# Fitting a nanobody to a DUF5611 protein

A histidine projects from a helix of the target, an archaeal DUF5611 domain-containing protein, offering a binder both a flat ring to lean on and nitrogens for hydrogen bonds. Near it lie nonpolar side chains, a strand and a loop. The binder here is a nanobody, and every structure and binding effect described is computed rather than measured.

Target sequence: MRNYEVKRGHGKTLEKGGLRKRLAEVFDGVSDKGDWHVASYGALQQVTVRMVSKTEIELDSQLDTTASLEVATDTHKRFNKFLEIVTGFTAKQRNTRAKAKAKAEAKAAAAQENGD

Starting nanobody: EVQLVESGGGLVQAGGSLRLSCAASGFTFIIVLAYWYRQAPGKEREWVAAINSRGSTKYADSVKGRFTISRDNSKNTVYLQMNSLKPEDTAVYYCNVFAADVDFNFSDYWGQGTQVTVSS

Modelled complex:
Amino acid sequence: MRNYEVKRGHGKTLEKGGLRKRLAEVFDGVSDKGDWHVASYGALQQVTVRMVSKTEIELDSQLDTTASLEVATDTHKRFNKFLEIVTGFTAKQRNTRAKAKAKAEAKAAAAQENGD
Amino acid sequence: EVQLVESGGGLVQAGGSLRLSCAASGFTFIIVLAYWYRQAPGKEREWVAAINSRGSTKYADSVKGRFTISRDNSKNTVYLQMNSLKPEDTAVYYCNVFAADVDFNFSDYWGQGTQVTVSS
């Protein structure tokens, strides 16, 4: 289970069925389980996603780890396309933001340890 | 938290060799795909090589026959053996990994890059 940050202001595109619509545009076989939307594509045997808030989605995924190079590569590109569409961030932006947050949290924790 | 660390870069004469490593630290996971990319100053990042979980490989035309991607699953490490290096190979080399964790959730991971400089 992974949470993804949604770019401020972008969450409106996901409300009122918008998230489900994006899932259907990118993946196959979209269905629902309560608040969760379920799909598949290529090596993604299952992906399930819901909107937690205007700035956060929650995603679970199951991957066929034995997929061919061609299928796995195509699936990886599709997954990143979906996340870009729904979060408003590219894969590089998501990675940069996650690293910056982890660095800031480590700096804050170190400052607390020093007893200032 | 999973981090990728590239190493093995440096300065080398044209015709020389380097071996890059991309080591995953953190929890045990299954690397489904690993890639090497490179980015020269003022250019877009370009794909260099890929390897899947079964060891199938693919290369950009510009590096075929000179570069070899490989993996050691026991060390969660991906390698790029670079032979017959040319000045045109000068770039920051990045590792990118698509991996499943122990719960079979997958994530996209990037390293920070390692500089390779090939002098004539």

Numbering runs sequentially along each chain, without an antibody scheme. The histidine is target H76, which the nanobody meets with CDR1 and CDR3, while CDR2 follows the target loop around T65 and T66.

## CDR2 and the target loop

Binder S53 hydrogen-bonds to the backbone of target T65. Which direction does predicted binding move with S53N? Nowhere; it stays about flat, and serine is kept. Asparagine makes the same bond, so either small polar side chain seems adequate.

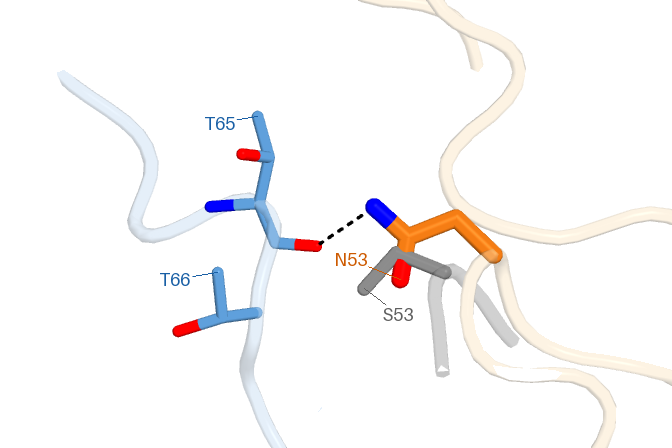
S53N beside target T65 and T66, with the old side chain in gray, the new one in orange and target residues in blue. Throughout, dashed lines are the polar contacts of just the one model drawn; the discussion ignores those that don't recur across predictions.

Next door, binder R54 rests against target T66 and hydrogen-bonds to its backbone. Is the R54T mutant predicted to be a stronger or weaker binder than the best design so far? Neither; it is about on par, and arginine stays. Threonine only grazes T66, which suggests that the arginine's contacts are worth little.

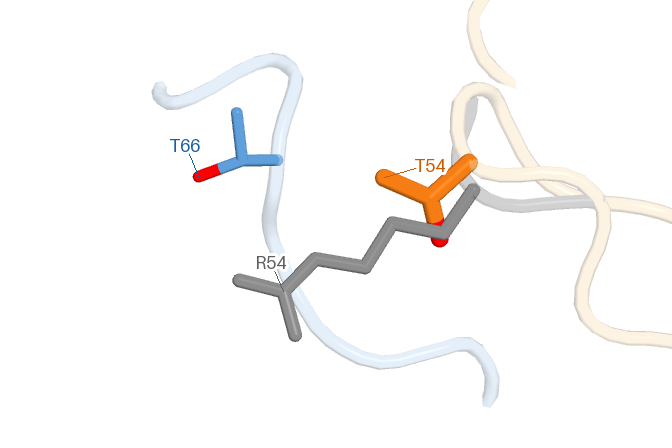
R54T beside target T66.

## The H76 helix and neighboring strands

In CDR3, binder F98 lies against target L63, H76 and F79. Does F98Y help or hurt predicted binding? It hurts badly and is dropped. The mutant has no reliable modelled placement, so its contacts are unknown. A plausible cause is that the added hydroxyl needs room and a polar partner in a largely nonpolar spot.

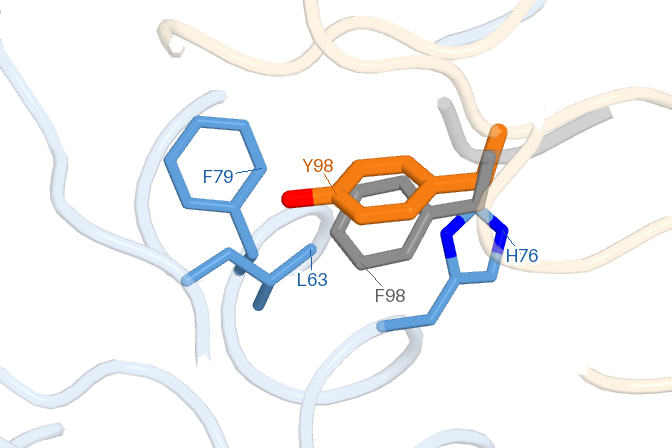
F98Y among target L63, H76 and F79.

Binder S107 hydrogen-bonds to target R2, on a strand. Which way does computed binding move with S107N? It holds about level, so serine remains. Asparagine keeps the bond and also leans on R2, but touching this flexible side chain apparently adds little.

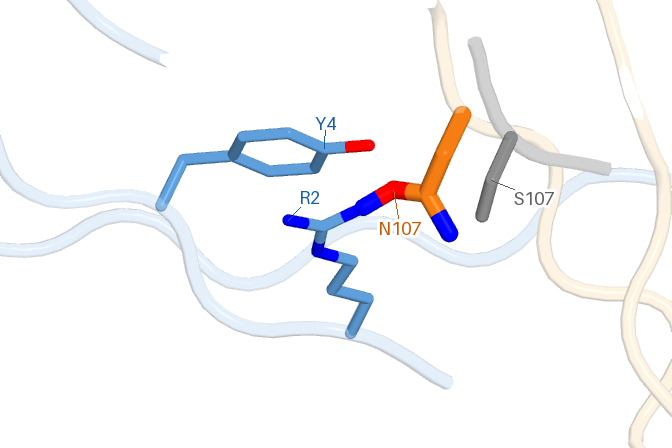
S107N near target R2 and Y4.

In CDR1, binder Y35 both presses against target H76 and hydrogen-bonds to it. Is the Y35F mutant expected to bind more strongly or more weakly? Far more weakly, and it is discarded. No trustworthy bound structure emerges. Since phenylalanine lacks only the hydroxyl, the bond to H76 is the likely loss.

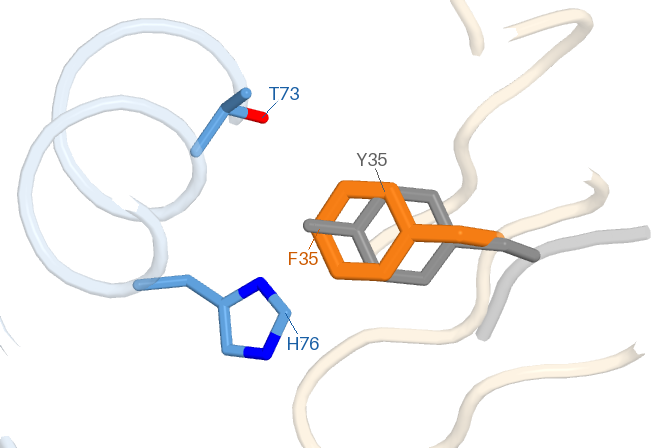
Y35F beside target T73 and H76.

Y35V puts a short, branched side chain in place of that same ring and its bond to target H76. Does it help or hurt in the prediction? It hurts, and tyrosine stays. Valine makes no lasting contact with the target, probably because it cannot reach. The contacts do not explain why it costs less than phenylalanine.

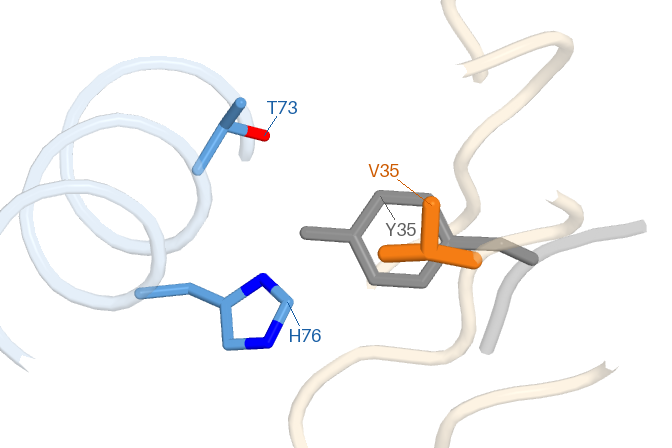
Y35V beside target T73 and H76.

Binder L33, also in CDR1, lies along the helix at target A72, T73 and H76. Which direction does predicted binding move with L33V? Upward, and this mutant becomes the best design so far. Valine touches only A72, while binder D108 now settles against H76. The shorter side chain may relieve crowding around the histidine.

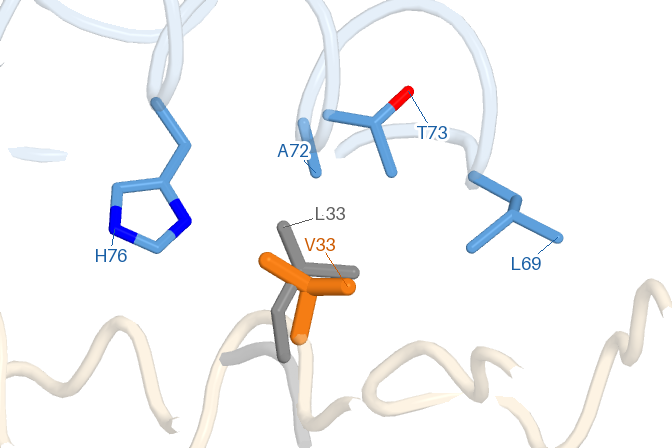
L33V with target L69, A72, T73 and H76.

With V33 in place, binder F98 contacts target L63, T75, H76 and F79. Is the F98L mutant a stronger or weaker predicted binder? Far stronger, and the mutation is carried forward. Leucine sits against target L63, A72 and H76.

The surroundings shift too. Binder V33 reaches target L69 and T73, and the backbone of binder D103 bonds to target Q62, while binder V32 leaves target L63 and binder F106 leaves target L44 and L63. A smaller, more flexible side chain that is still nonpolar probably lets the loops seat better.

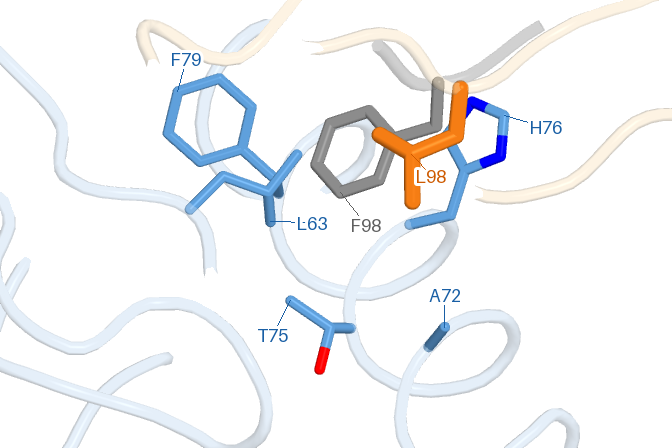
F98L among target L63, A72, T75, H76 and F79.

Binder Y35 now touches target T73 as well as H76, and still bonds to the histidine. Does Y35R help or hurt modelled binding? It hurts severely and is rejected, with no dependable placement of the nanobody. Arginine can donate hydrogen bonds, but its length and charge presumably make it a poor substitute for a hydroxyl held on a rigid ring.

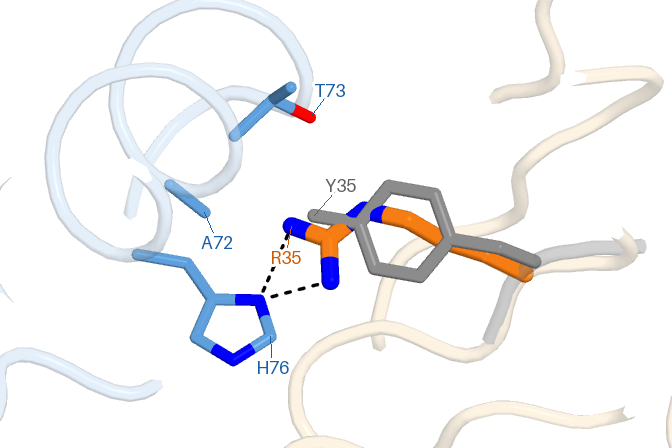
Y35R beside target A72, T73 and H76.

Binder L98 nestles against target L63, A72 and H76. Where does predicted binding go with L98D? Steeply downward, so leucine stays. The bound arrangement becomes too uncertain to read. Burying a charge among nonpolar groups is costly, and together with the tyrosine result this suggests that the spot disfavors polar groups.

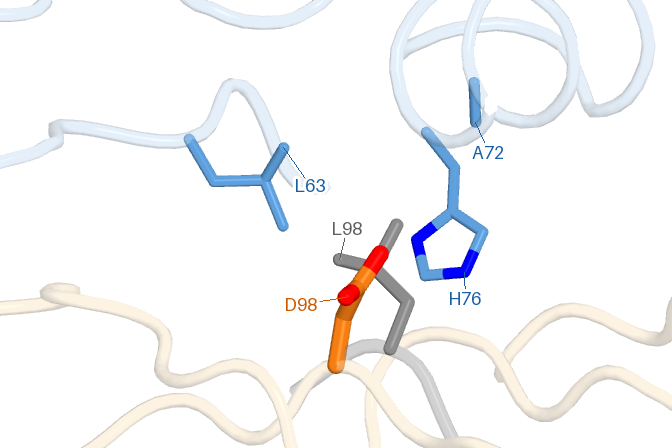
L98D among target L63, A72 and H76.

Y35F comes up again, now alongside V33 and L98, removing the hydroxyl from the binder tyrosine that touches target T73 and bonds to H76. Is this mutant computed to be stronger or weaker than the best design so far? Much weaker, and it is set aside. Again no credible complex forms in the model, so the gains nearby do not seem to replace the hydroxyl.

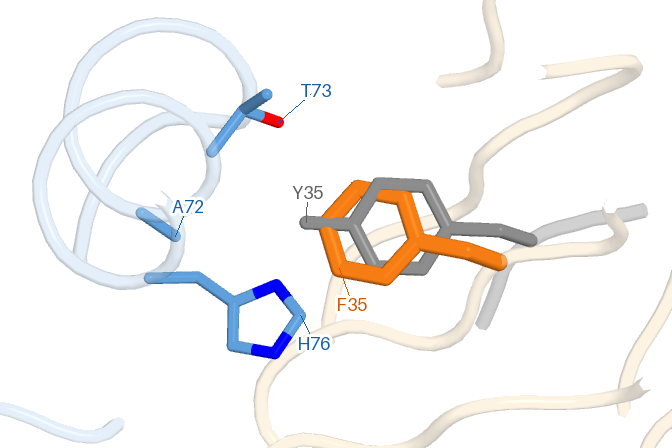
Y35F beside target A72, T73 and H76.

## CDR2 and target L69

Binder A50 only brushes target L69, near the start of the helix. Does A50I help or hurt predicted binding? It hurts, and alanine is retained. Isoleucine does reach target L69 and T73, but binder V33 loses those same partners and binder L98 loses target A72. The added bulk appears to displace packing that was already useful.

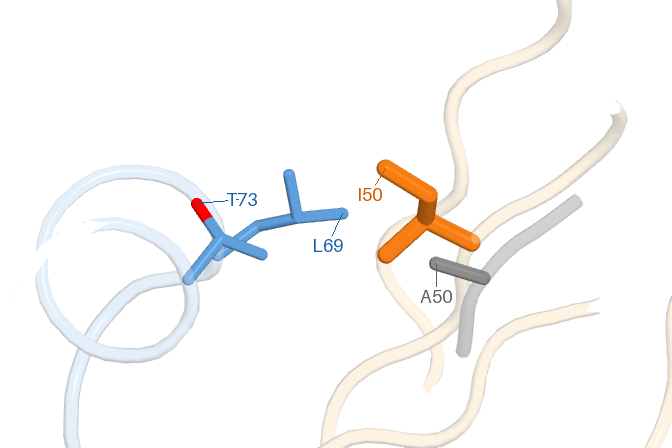
A50I beside target L69 and T73.

Binder T57 also makes only glancing contact with target L69. Which direction does computed binding move with T57I? It stays about flat, and the mutation is not kept. Isoleucine hardly reaches L69 either. Binder Y35 gains a hydrogen bond to target T73 as binder V33 loses touch with that threonine. Position 57 is probably too peripheral for this swap to matter.

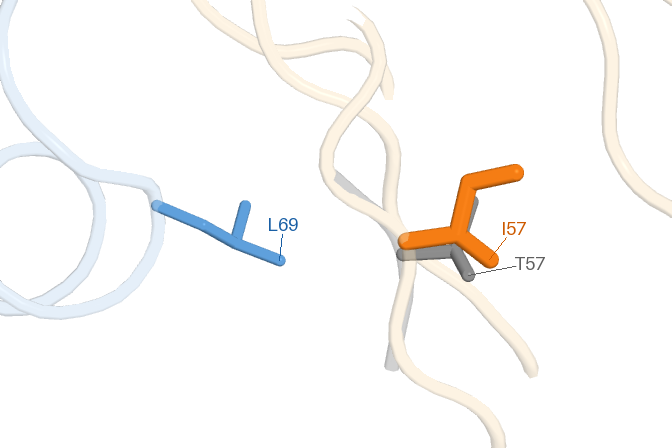
T57I near target L69.

## Across the strand, helix and loop

In CDR3, binder F106 sets its ring against target H76 and F79, while its backbone bonds to target S61. Is the F106A mutant predicted to be a stronger or weaker binder? Stronger, and it joins L33V and F98L in the best design so far. Alanine keeps the backbone bond and fits against target L63 and F79.

Binder V32 regains target L63, binder N105 bonds to the backbone of target M1, and binder D108 meets target N80. In exchange, binder V33 gives up target L69 and T73, and binder L98 gives up target A72. Removing the ring may let CDR3 lie more comfortably between strand and helix.

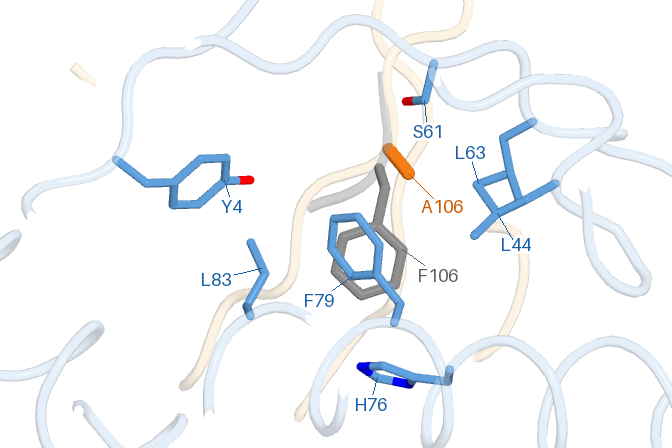
F106A with target residues including S61, L63, H76 and F79.

In this design, binder Y35 still lies against target T73 and H76 and bonds to the latter. Does Y35I help or hurt expected binding? It hurts, so tyrosine remains. Isoleucine scarcely reaches either residue. Binder D108 loses its bond to H76, and binder W110 loses its packing with target N95 and its backbone bond to target K99.

Binder N96 now touches and bonds to H76, and binder Q3 meets target K99, but these gains apparently fall short. As with the other replacements here, the likely problem is losing tyrosine's particular hold on the histidine.

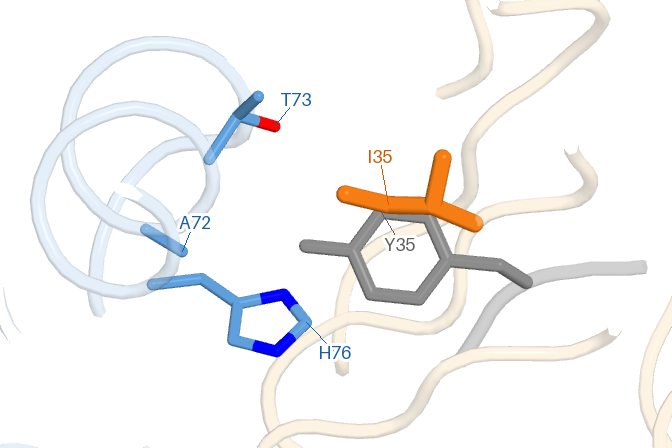
Y35I beside target A72, T73 and H76.

Binder R54 hydrogen-bonds to the backbone of target T66. Which way does predicted binding move with R54G, which removes the side chain altogether? Hardly at all, and the design keeps arginine. Glycine has no steady contact with the target, so, as with threonine, the bond looks dispensable, perhaps because water readily takes its place.

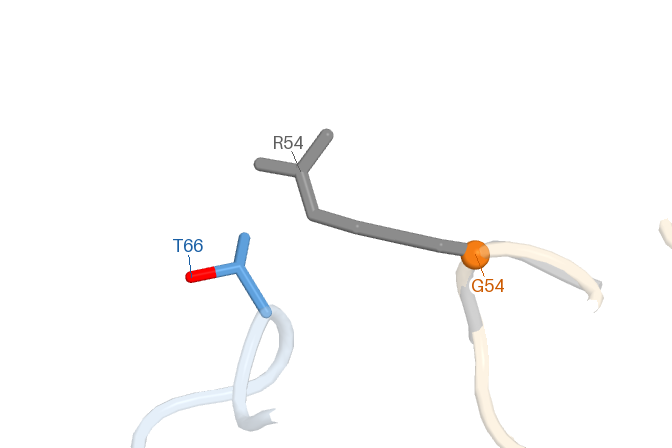
R54G beside target T66.

## The whole interface

The best design overall carries L33V/F98L/F106A and is predicted to bind far better than the starting nanobody, with a confidently modelled interface.

Final nanobody: EVQLVESGGGLVQAGGSLRLSCAASGFTFIIVVAYWYRQAPGKEREWVAAINSRGSTKYADSVKGRFTISRDNSKNTVYLQMNSLKPEDTAVYYCNVLAADVDFNASDYWGQGTQVTVSS

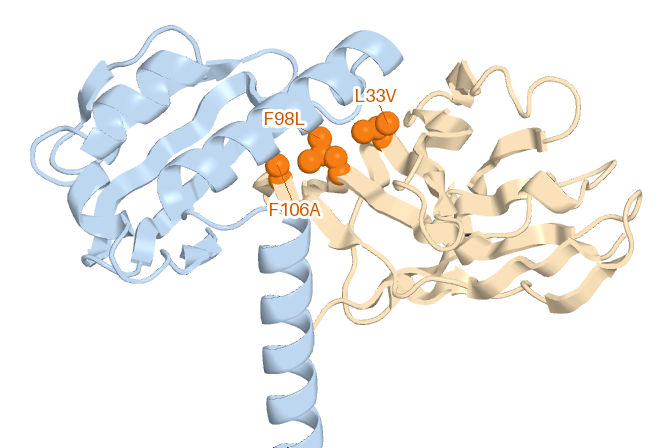
The final complex, with the target in pale blue, the binder in pale orange and the side chains changed by L33V/F98L/F106A as orange spheres.

The predictions favor a binder built around target H76. Binder position 35 should be tyrosine, with its ring on the helix and its hydroxyl bonded to the histidine; phenylalanine, arginine, valine and isoleucine all weaken predicted binding. Nearby, they favor compact nonpolar side chains: valine at binder position 33 against target A72, leucine at 98 against target L63 and H76, and alanine at 106 against target L63 and F79. Each is smaller than the residue it replaces.

In the final model, binder F104, N105 and A106 also hydrogen-bond along the target strand at S61 and L63, binder D108 bonds to target H76 and N80, and the backbone of binder W110 bonds to target N95 and K99. No mutant isolates the worth of these bonds. Binder positions 53, 54, 57 and 107 tolerate the substitutions tried, without clear gain.

The predictions argue against a hydroxyl-bearing ring or a negative charge at binder position 98, added bulk at 50, and loss of the tyrosine at 35. They favor keeping that tyrosine's bond to the target histidine and surrounding it with nonpolar side chains of modest size.